The target is an NAD(P)-binding domain-containing protein from leotiomyceta: MSNHVAFFGATGGVTNAILVHTLLAGMHATALVRTPSKLRKQLESQGLDSALLDSNLTMIEGNALDVASVKKTLLAHAQGSLPQYIVTGLGGSPALTFNWRHPGHIATLDNPTICETAARTLVTGLREIYAEQPALKAHKPLLTFISTTGVSRGPEDVPLAMRFLYHQSLAVPHKDKKAMENVYRGEMEKGQQESVFRNIVGIRPTLLAGTVSYTDAAGLEGVKVGTESKPALGYSIKRADVGHWVFENVISDKGKGKWEGEMVSLTS

The starting binder is a nanobody, numbered sequentially along its chain: EVQLQASGGGLVQAGGSLRLSCAASRSTSRIVIMGWYRQAPGKQRELVASISLGGLTLYPDSVKGRFAISRDNAENTVYLQMNSLKPEDTAVYYCNTIGIDDSLFWGQGTQVTVSS

Folding the sequences together gives this model.
């Protein structure tokens, strides 16, 4: 039986690249999206065959802040089982709203807690699923979440030259990412028996370069990998390289669980 | 995707001035940091100046007091006023943007050459 993966934030560049690799590997994917036609066009523009999308991609129209939509996505597989993997890469979009009424040193978002709220919604959704169908606890999903540098509990992972400006200018979105991380890490801190996940992997890329296309990659040979205790230091990494790395090392099991439980730093 | 067009480079005598400009195309990401970097032959690209959306600036000691970065938020354009130029300022100058979603885009370089 082929593995299946649930996606939240699938139109985001890193998450989209993971989805593309998942589909090309012949795995089944279920994506919660606001606009299914937008995701389909995005995948087709990257060269994915319509027949592949029809056979391997299930799209659920809805909002990742809505528990019912999240539960529907997690239970969408025909056999009623949970996905083996969950990938989430949500973030606030300044194109939707941007508040310039405070001419200070930082930008603001319309929903400055969207990542944290979506994380709590996902945890709540899984907890409700387990209460309704306790047998599903036997096969809890692995969560992979897309975060960023600058939110570490450990050593500083932002290069010295940019620390002040980076932390001040990106404080609002990074505070939300840190709160999101705390929700997911808090689940594992309860113990694996109590957690809604079998394990988690956090992905902390540096500044995201390149286009949204999975083909716009520099190659895995140039990717530097670190941990929270010993982060990889660098300036930027292409979105496609992050997505490819995550697929190869977390989803396709070539890492054989090596990165489970880790906050993985990625740069180039 | 943000496209960046840089201009204003050229040849200038030591002690002279140049003004670089770089316009960013409209994008779905809000631009929070704009900056100038330079790369001399055989050297790594280095920060020259950065400016936040609110006007906070950052300069390395090598250019502090001589270079001034500014931005026009309505036009998504960043400027670099370079005064008291030295031959060591000779390099290809690149502009970039950092978006609120951690996106990074680079412009094409523009050559600055300072003759003694």
């Amino acid at each position: 039986m082929s593995n299946h993966v649930a996606f939240f934030g699938a139109t985001g560049g890193v998450t989209n690249a993971i989805l593309v690799h998942t589909l090309l590997a012949g795995m089944h994917a279920t994506a919660l999206v606001r606009t299914p036609s937008k995701l389909r066009k995005q995948l087709e523009s990257q060269g994915l065959d319509s027949a592949l999308l029809d056979s391997n991609l299930t799209m659920i129209e809805g909002n990742a802040l809505d528990v019912a939509s999240v539960k529907k996505t997690l239970l969408a597989h025909a056999q009623g089982s949970l996905p083996q993997y969950i990938v989430t890469g949500l973030g606030g979009s300044p194109a939707l709203t941007f508040n310039w009424r405070h001419p200070g040193h930082i930008a603001t978002l319309d929903n400055p807690t969207i990542c944290e709220t979506a994380a709590r919604t996902l945890v709540t959704g899984l907890r409700e699923i387990y209460a309704e169908q306790p047998a599903l606890k036997a096969h809890k999903p692995l969560l992979t979440f897309i975060s960023t540098t600058g939110v570490s509990r450990g050593p500083e992972d932002v290069p010295l030259a940019m620390r002040f400006l980076y932390h001040q200018s990106l404080a609002v979105p990074h505070k939300d990412k840190k709160a999101m991380e705390n929700v997911y890490r808090g689940e594992m801190e309860k113990g694996q028996q109590e957690s809604v996940f079998r394990n988690i992997v956090g992905i902390r890329p540096t500044l995201l370069a390149g286009t949204v296309s999975y083909t716009d990659a520099a190659g895995l040979e140039g990717v530097k990998v670190g941990t929270e205790s010993k982060p990889a230091l660098g300036y930027s990494i292409k979105r496609a390289d992050v997505g490819h790395w995550v697929f190869e090392n977390v989803i396709s099991d070539k890492g054989k669980g090596k990165w489970e439980g880790e906050m993985v730093s990625l740069t180039s | 995707e943000v496209q960046l067009q840089a201009s204003g480079g050229g040849l200038v005598q030591a002690g002279g001035s140049l003004r670089l400009s770089c316009a960013a195309s409209r994008s779905t990401s809000r631009i929070v940091i704009m900056g100038w970097y330079r790369q001399a032959p055989g050297k790594q690209r280095e920060l020259v100046a950065s400016i936040s959306l609110g006007g906070l600036t950052l300069y390395p000691d090598s250019v502090k007091g001589r270079f001034a970065i500014s931005r026009d938020n309505a036009e998504n354009t960043v400027y670099l006023q370079m005064n008291s130029l030295k031959p060591e300022d000779t390099a290809v100058y690149y502009c970039n943007t950092i978006g609120i979603d951690d996106s990074l885009f680079w412009g094409q370089g523009t050559q600055v050459t300072v003759s003694s």

Every structure and outcome here comes from a computational prediction, and none has been measured in an assay.

## Variant 1: positions 52 and 102

Could S52R + D102Y cost the binder some of its grip?

Prediction: No, the grip stays about as before. In CDR3, Asp102 hydrogen-bonds to target Thr148 and His174. Tyr102 keeps a bond to His174 and adds packing against Thr148, Leu170 and Pro173. In CDR2, Arg52 rests on target Leu165, which serine only grazed. The extra contacts bring no net gain, so the starting design remains the template for further substitutions.

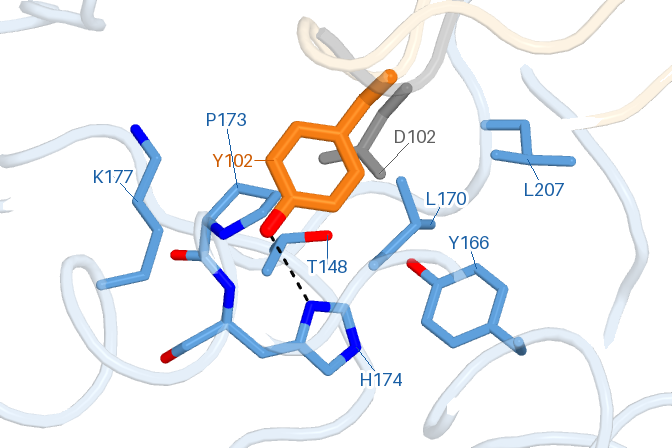
D102Y near target Thr148, Leu170, Pro173 and His174, with the old side chain gray, the new one orange and the target's residues blue. In every panel, a dashed line is a polar contact in that particular model; the description keeps to bonds found in a majority of the models.

## Variant 2: positions 29 and 98

Does S29Y + I98V make this a better binder?

Prediction: Yes, it does. In CDR1, Tyr29 lies against target Pro94, which serine hardly reached, and aromatic rings generally pack well on proline. In CDR3, the smaller Val98 keeps isoleucine's contact with target Leu207. Either substitution could be responsible, and both enter the template.

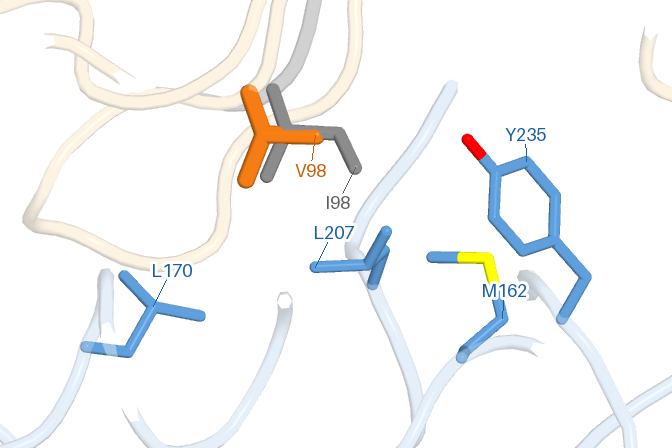
I98V beside target Leu170 and Leu207.

## Variant 3: position 104

Would L104R strengthen the binder's grip?

Prediction: No, it weakens the grip greatly, leaving no reliable pose. Leu104 in CDR3 packs against target Leu207 and Tyr235, while its backbone hydrogen-bonds to that of target Leu208. A charged arginine probably suits this nonpolar patch poorly. Leucine stays.

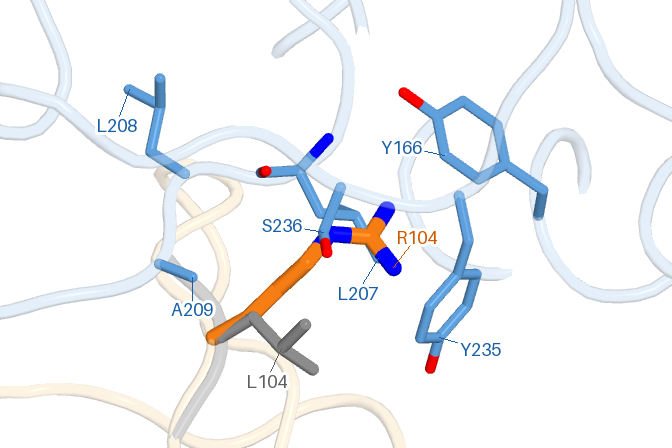
L104R placed on the template's pose, near target Leu207, Leu208 and Tyr235.

## Variant 4: positions 52, 100 and 103

Is S52W + I100M + S103Q an upgrade over the template?

Prediction: No, it's a steep downgrade, with no dependable complex. In the template, Ser52 of CDR2 skims target Leu165 and Ser169. In CDR3, Ile100 rests on target Pro173, and Ser103 brushes Leu208 and Arg239. Replacing the serines with larger residues may crowd the interface, but no single cause is isolated. All three are dropped.

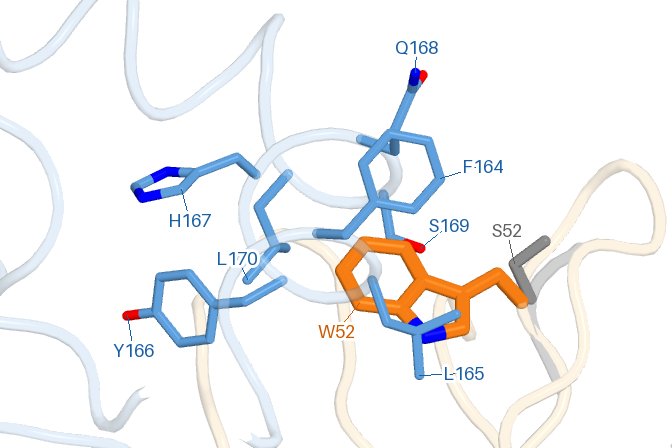
S52W placed on the template's pose, beside target Leu165 and Ser169.

## Variant 5: positions 101, 102 and 104

Could D101N + D102L + L104I loosen the binder's hold?

Prediction: No, the hold tightens. Within CDR3, Leu102 trades aspartate's side-chain hydrogen bonds for packing on target Thr148, Leu170 and Pro173. Ile104 keeps target Leu207 and exchanges Tyr235 for Ala209 and Ser236. Both retain their backbone bonds to target Leu208, while position 101 has no lasting contact before or after.

Elsewhere, binder Leu47 and Leu58 gain target Met162 and Ala161, respectively, and the hydrogen bonds to target Tyr235 disappear. Better nonpolar packing plausibly outweighs the lost bonds, though the credit belongs to the trio. All three carry forward.

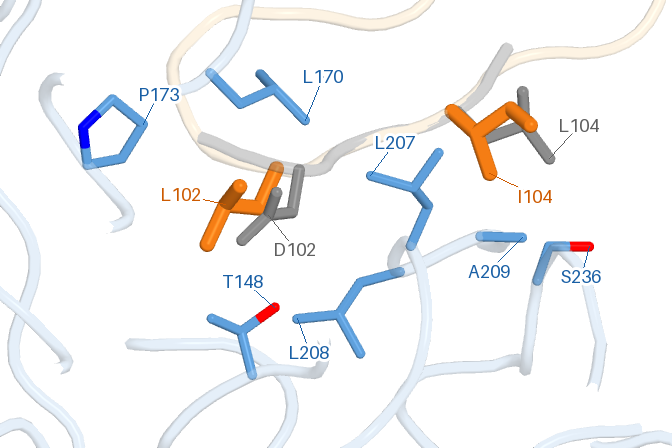
D102L and L104I among target Thr148, Leu170, Pro173, Leu207 and Ala209.

## Variant 6: position 54

Does G54K make the nanobody a better binder?

Prediction: Yes, it does. Neither glycine nor lysine at this CDR2 position touches the target consistently, so direct contacts don't explain the gain. Binder Ile33 picks up target Tyr166 and binder Leu102 picks up target Leu207, suggesting an indirect shift in fit. Lys54 joins the template.

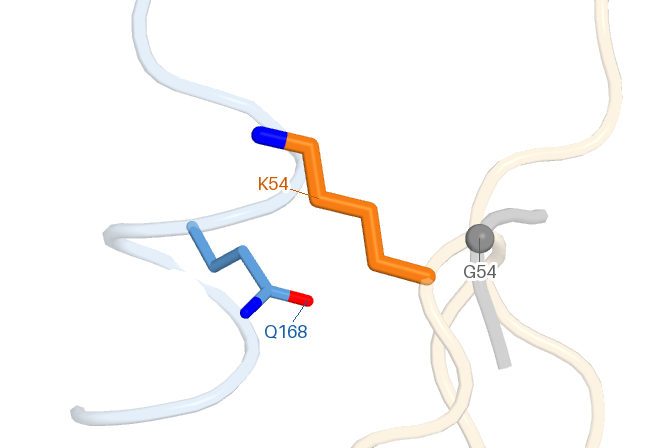
G54K shown with target Gln168.

## Variant 7: position 101

Would N101Y strengthen the hold on the target?

Prediction: No, it weakens the hold. Asn101 in CDR3 only brushes target Leu109, whereas tyrosine packs against Gly92, Pro94 and Leu109. However, binder Ile33 loses target Tyr166, and binder Leu47 and Ser50 lose target Met162. The ring may win its local contacts at the expense of the wider fit. Asparagine stays.

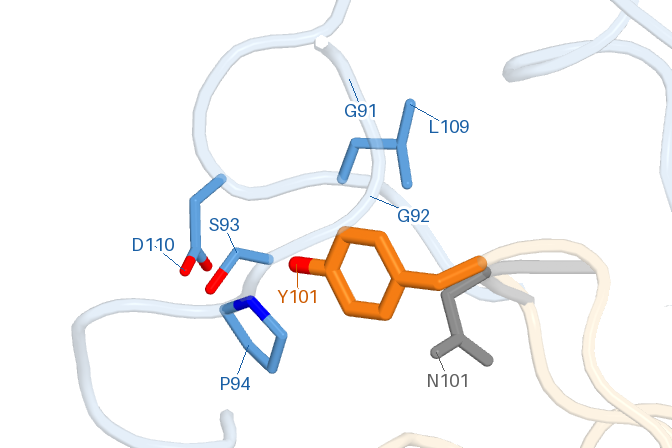
N101Y beside target Gly92, Pro94 and Leu109.

## Variant 8: position 98

Is V98S an upgrade for binding?

Prediction: No, it's a severe downgrade, and no trustworthy pose emerges. Val98 in CDR3 contacts target Leu170 and Leu207. Small, polar serine probably cannot fill this greasy space as valine or the original isoleucine does. Valine stays.

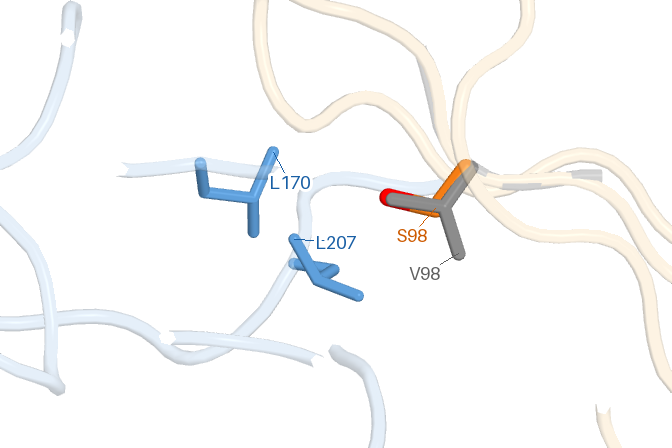
V98S placed on the template's pose, near target Leu170 and Leu207.

## Variant 9: positions 26, 56 and 100

Could R26V + L56Y + I100M cost the binder some grip?

Prediction: Yes, the grip loosens. Position 26 in CDR1 has no stable contact either way. In CDR2, Tyr56 adds target Phe164 to leucine's contact with Leu165. In CDR3, Met100 keeps target Leu109 and Pro173 and adds Ala107 and Thr108. These added contacts don't account for the decline, and the template is unchanged.

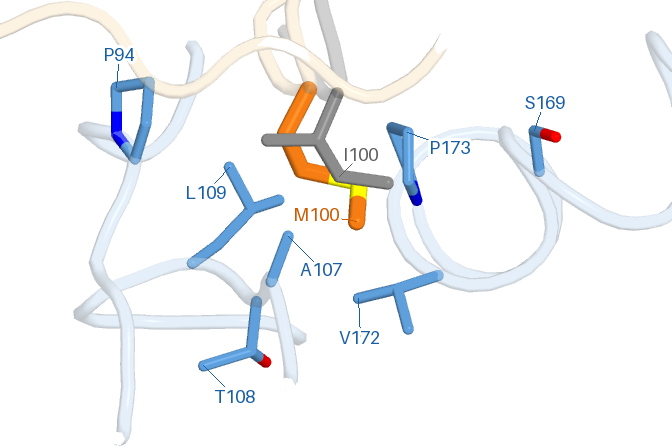
I100M among target Ala107, Thr108, Leu109 and Pro173.

## Variant 10: positions 29, 54 and 100

Does Y29T + K54H + I100L make a better binder?

Prediction: No, a worse one. Tyr29 packs on target Pro94 and Leu109 and hydrogen-bonds to the Gly92 backbone, whereas threonine merely grazes Pro94. His54, like lysine, makes no regular contact. Leu100 keeps isoleucine's partners and adds target Pro94 and Thr108. Losing the CDR1 ring is a plausible cause, though it isn't tested alone. None is kept.

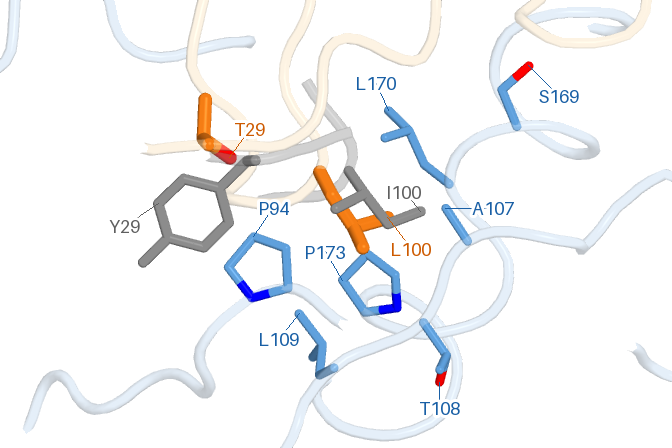
I100L and Y29T near target Pro94, Thr108, Leu109 and Pro173.

## Variant 11: positions 30, 33 and 58

Would R30E + I33R + L58I strengthen the grip?

Prediction: No, it weakens the grip drastically, and the pose becomes uncertain. In the template's CDR1, Arg30 lightly touches target Ile106 and Ala107, and Ile33 packs on Leu165, Tyr166 and Ser169. CDR2's Leu58 covers target Ala161, Met162 and Leu165. Arginine against this largely nonpolar helical surface is one suspect, but the other substitutions may contribute. The template stands.

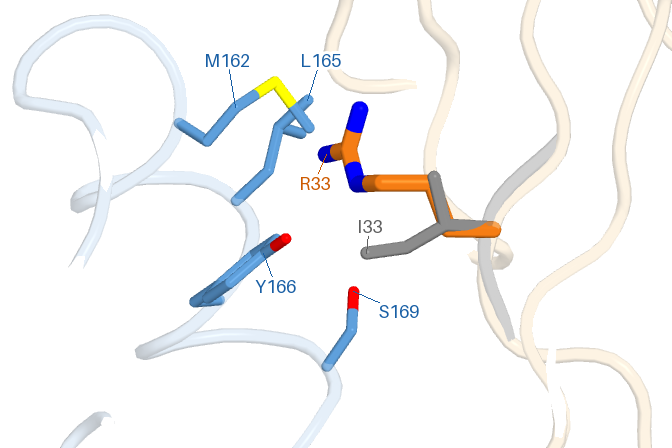
I33R placed on the template's pose, facing target Leu165, Tyr166 and Ser169.

## Variant 12: positions 50 and 56

Is S50D + L56M an upgrade over the template?

Prediction: No, it's a major downgrade, without a credible pose. In the template's CDR2, Ser50 touches target Met162 and Leu56 touches target Leu165. Methionine preserves leucine's nonpolar character, so placing a charge beside Met162 seems the likelier problem. Neither is adopted.

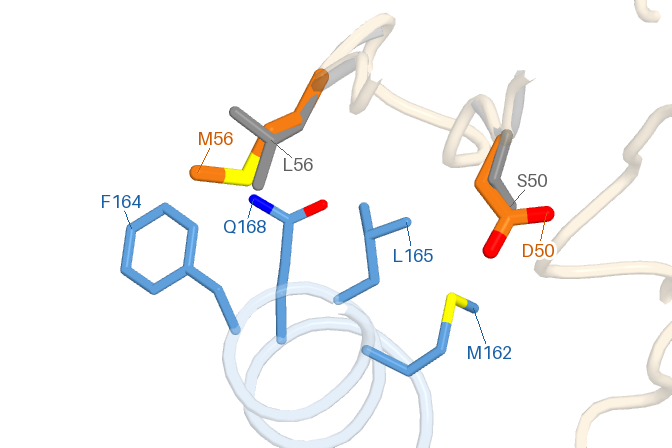
S50D and L56M placed on the template's pose, by target Met162 and Leu165.

## Variant 13: positions 33, 50 and 102

Could I33R + S50I + L102Y loosen the binder's hold?

Prediction: Yes, sharply, with no convincing complex left. The substitutions alter the binder's packing at target Leu165, Met162 and Leu170, respectively. Tyr102 was accommodated in variant 1, while I33R now appears in two variants that lose their pose. That casts suspicion on arginine without clearing its companions. The template stays.

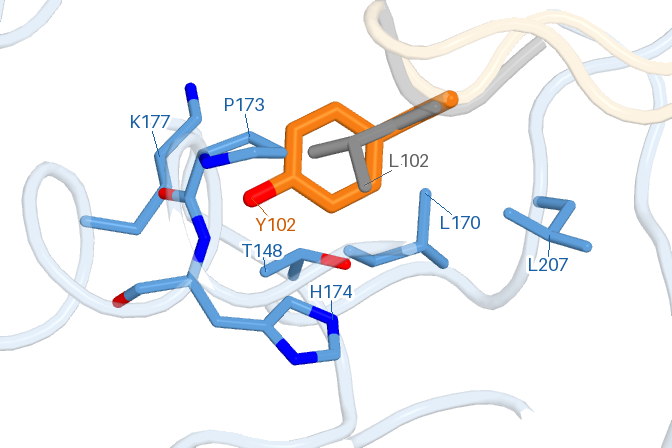
L102Y placed on the template's pose, near target Thr148, Leu170, Pro173 and His174.

## Variant 14: position 102

Does L102K make this a better binder?

Prediction: No, a worse one. Lys102 hydrogen-bonds to target Thr148, Tyr166, His174 and the Thr149 backbone, but gives up leucine's packing on Pro173. Binder contacts with target Met162 also vanish. This site accepts polar groups, yet the new bonds may not repay the cost of taking lysine's charge out of water. Leucine stays.

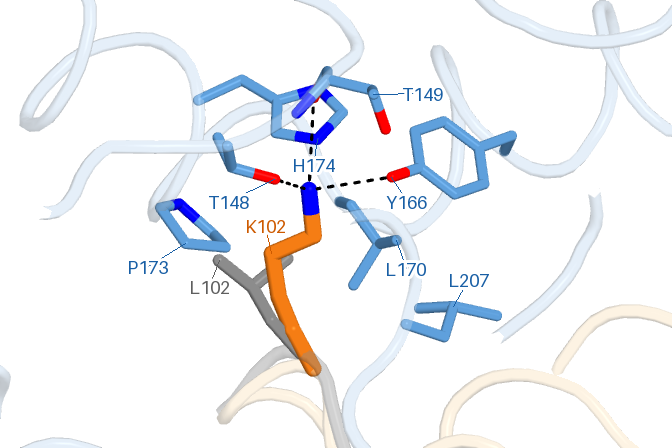
L102K among target Thr148, Thr149, Tyr166 and His174.

## Variant 15: positions 28 and 101

Would T28D + N101F strengthen the grip on the target?

Prediction: No, it weakens the grip. In CDR1, Asp28 loses most of threonine's contact with target Pro94. In CDR3, Phe101 reaches target Gly92 and Pro94, while binder Tyr29 loses Pro94. The two rings may compete for that surface, echoing the setback with Tyr101, though Asp28 could share the blame. Both are discarded.

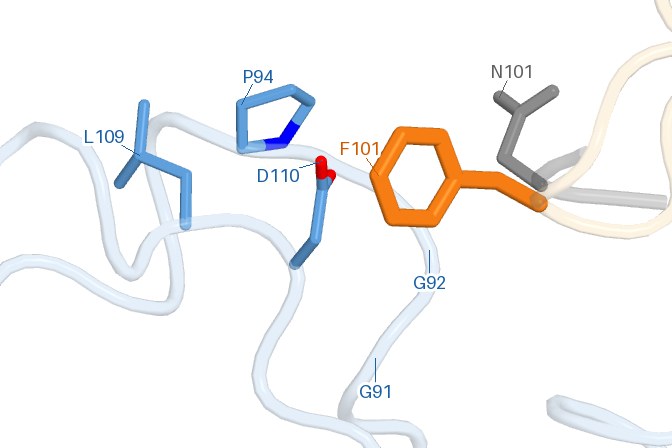
N101F beside target Gly92, Pro94 and Leu109.

## Variant 16: position 50

Is S50E an upgrade for binding?

Prediction: No, it's a large downgrade, with no reliable pose. Glutamate replaces the CDR2 serine that touches target Met162. As a lone substitution, it supports the inference from S50D that negative charge is unwelcome beside this nonpolar surface. The template keeps serine.

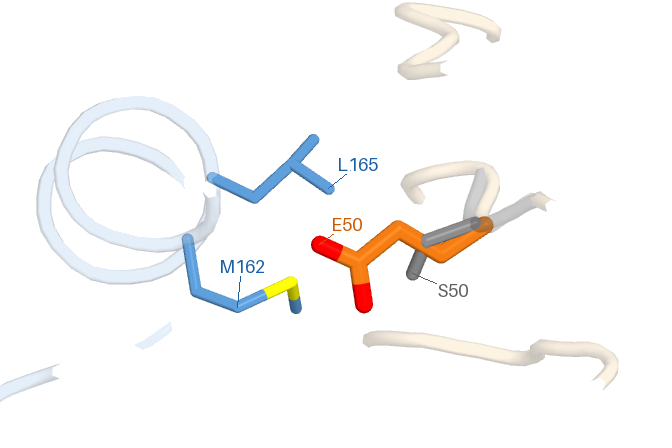
S50E placed on the template's pose, near target Met162 and Leu165.

## Variant 17: position 50

Could S50P cost the binder some of its grip?

Prediction: No, the grip tightens. Pro50 keeps serine's contact with target Met162 and adds Leu165, although binder Leu58 loses Met162. Its compact, uncharged ring probably suits this helical face. Pro50 enters the template.

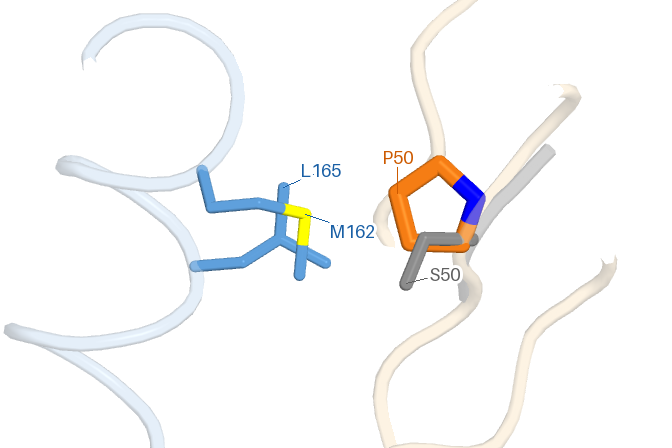
S50P against target Met162 and Leu165.

## What the target wants

The best design carries S29Y + S50P + G54K + I98V + D101N + D102L + L104I. It is predicted to bind far better than the starting nanobody, with a confidently modelled interface.

Its sequence is: EVQLQASGGGLVQAGGSLRLSCAASRSTYRIVIMGWYRQAPGKQRELVAPISLKGLTLYPDSVKGRFAISRDNAENTVYLQMNSLKPEDTAVYYCNTVGINLSIFWGQGTQVTVSS

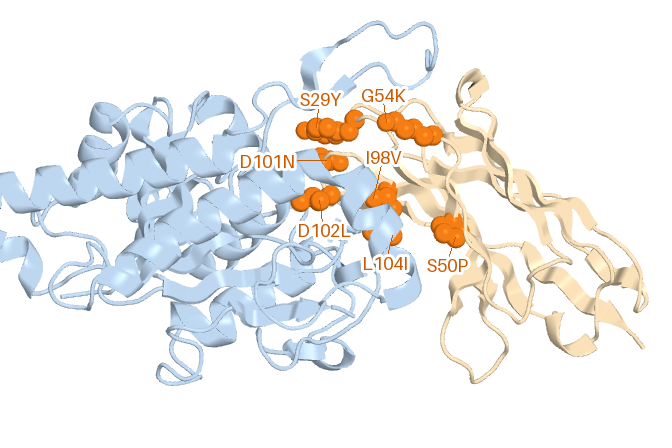
The final complex, with the target pale blue, the binder pale orange and side chains that differ from the start as orange spheres.

The predictions favor a mostly nonpolar CDR3. Binder Val98 covers target Leu170 and Leu207, Ile100 meets Leu109 and Pro173, Leu102 fits among Thr148, Leu170, Pro173 and Leu207, and Ile104 rests on Leu207 and Ala209. The backbones at binder positions 102 and 104 hydrogen-bond to target Leu208.

Against the target helix bearing Met162 and Leu165, the predictions favor compact, nonpolar side chains: binder Ile33, Leu47, Pro50, Leu56 and Leu58. At target Pro94 they favor binder Thr28 and an aromatic Tyr29, although those positions are only tested alongside others. Binder Lys54 improves predicted binding without a direct contact.

The clearest things to avoid in the binder are glutamate at 50, serine at 98, tyrosine at 101, lysine at 102 and arginine at 104. Arginine at 33, aspartate at 50 and phenylalanine at 101 are suspect from combined substitutions. Overall, the predictions favor well-fitted, uncharged packing across these patches, and extra bulk or hydrogen bonds at one position can come at the expense of the rest.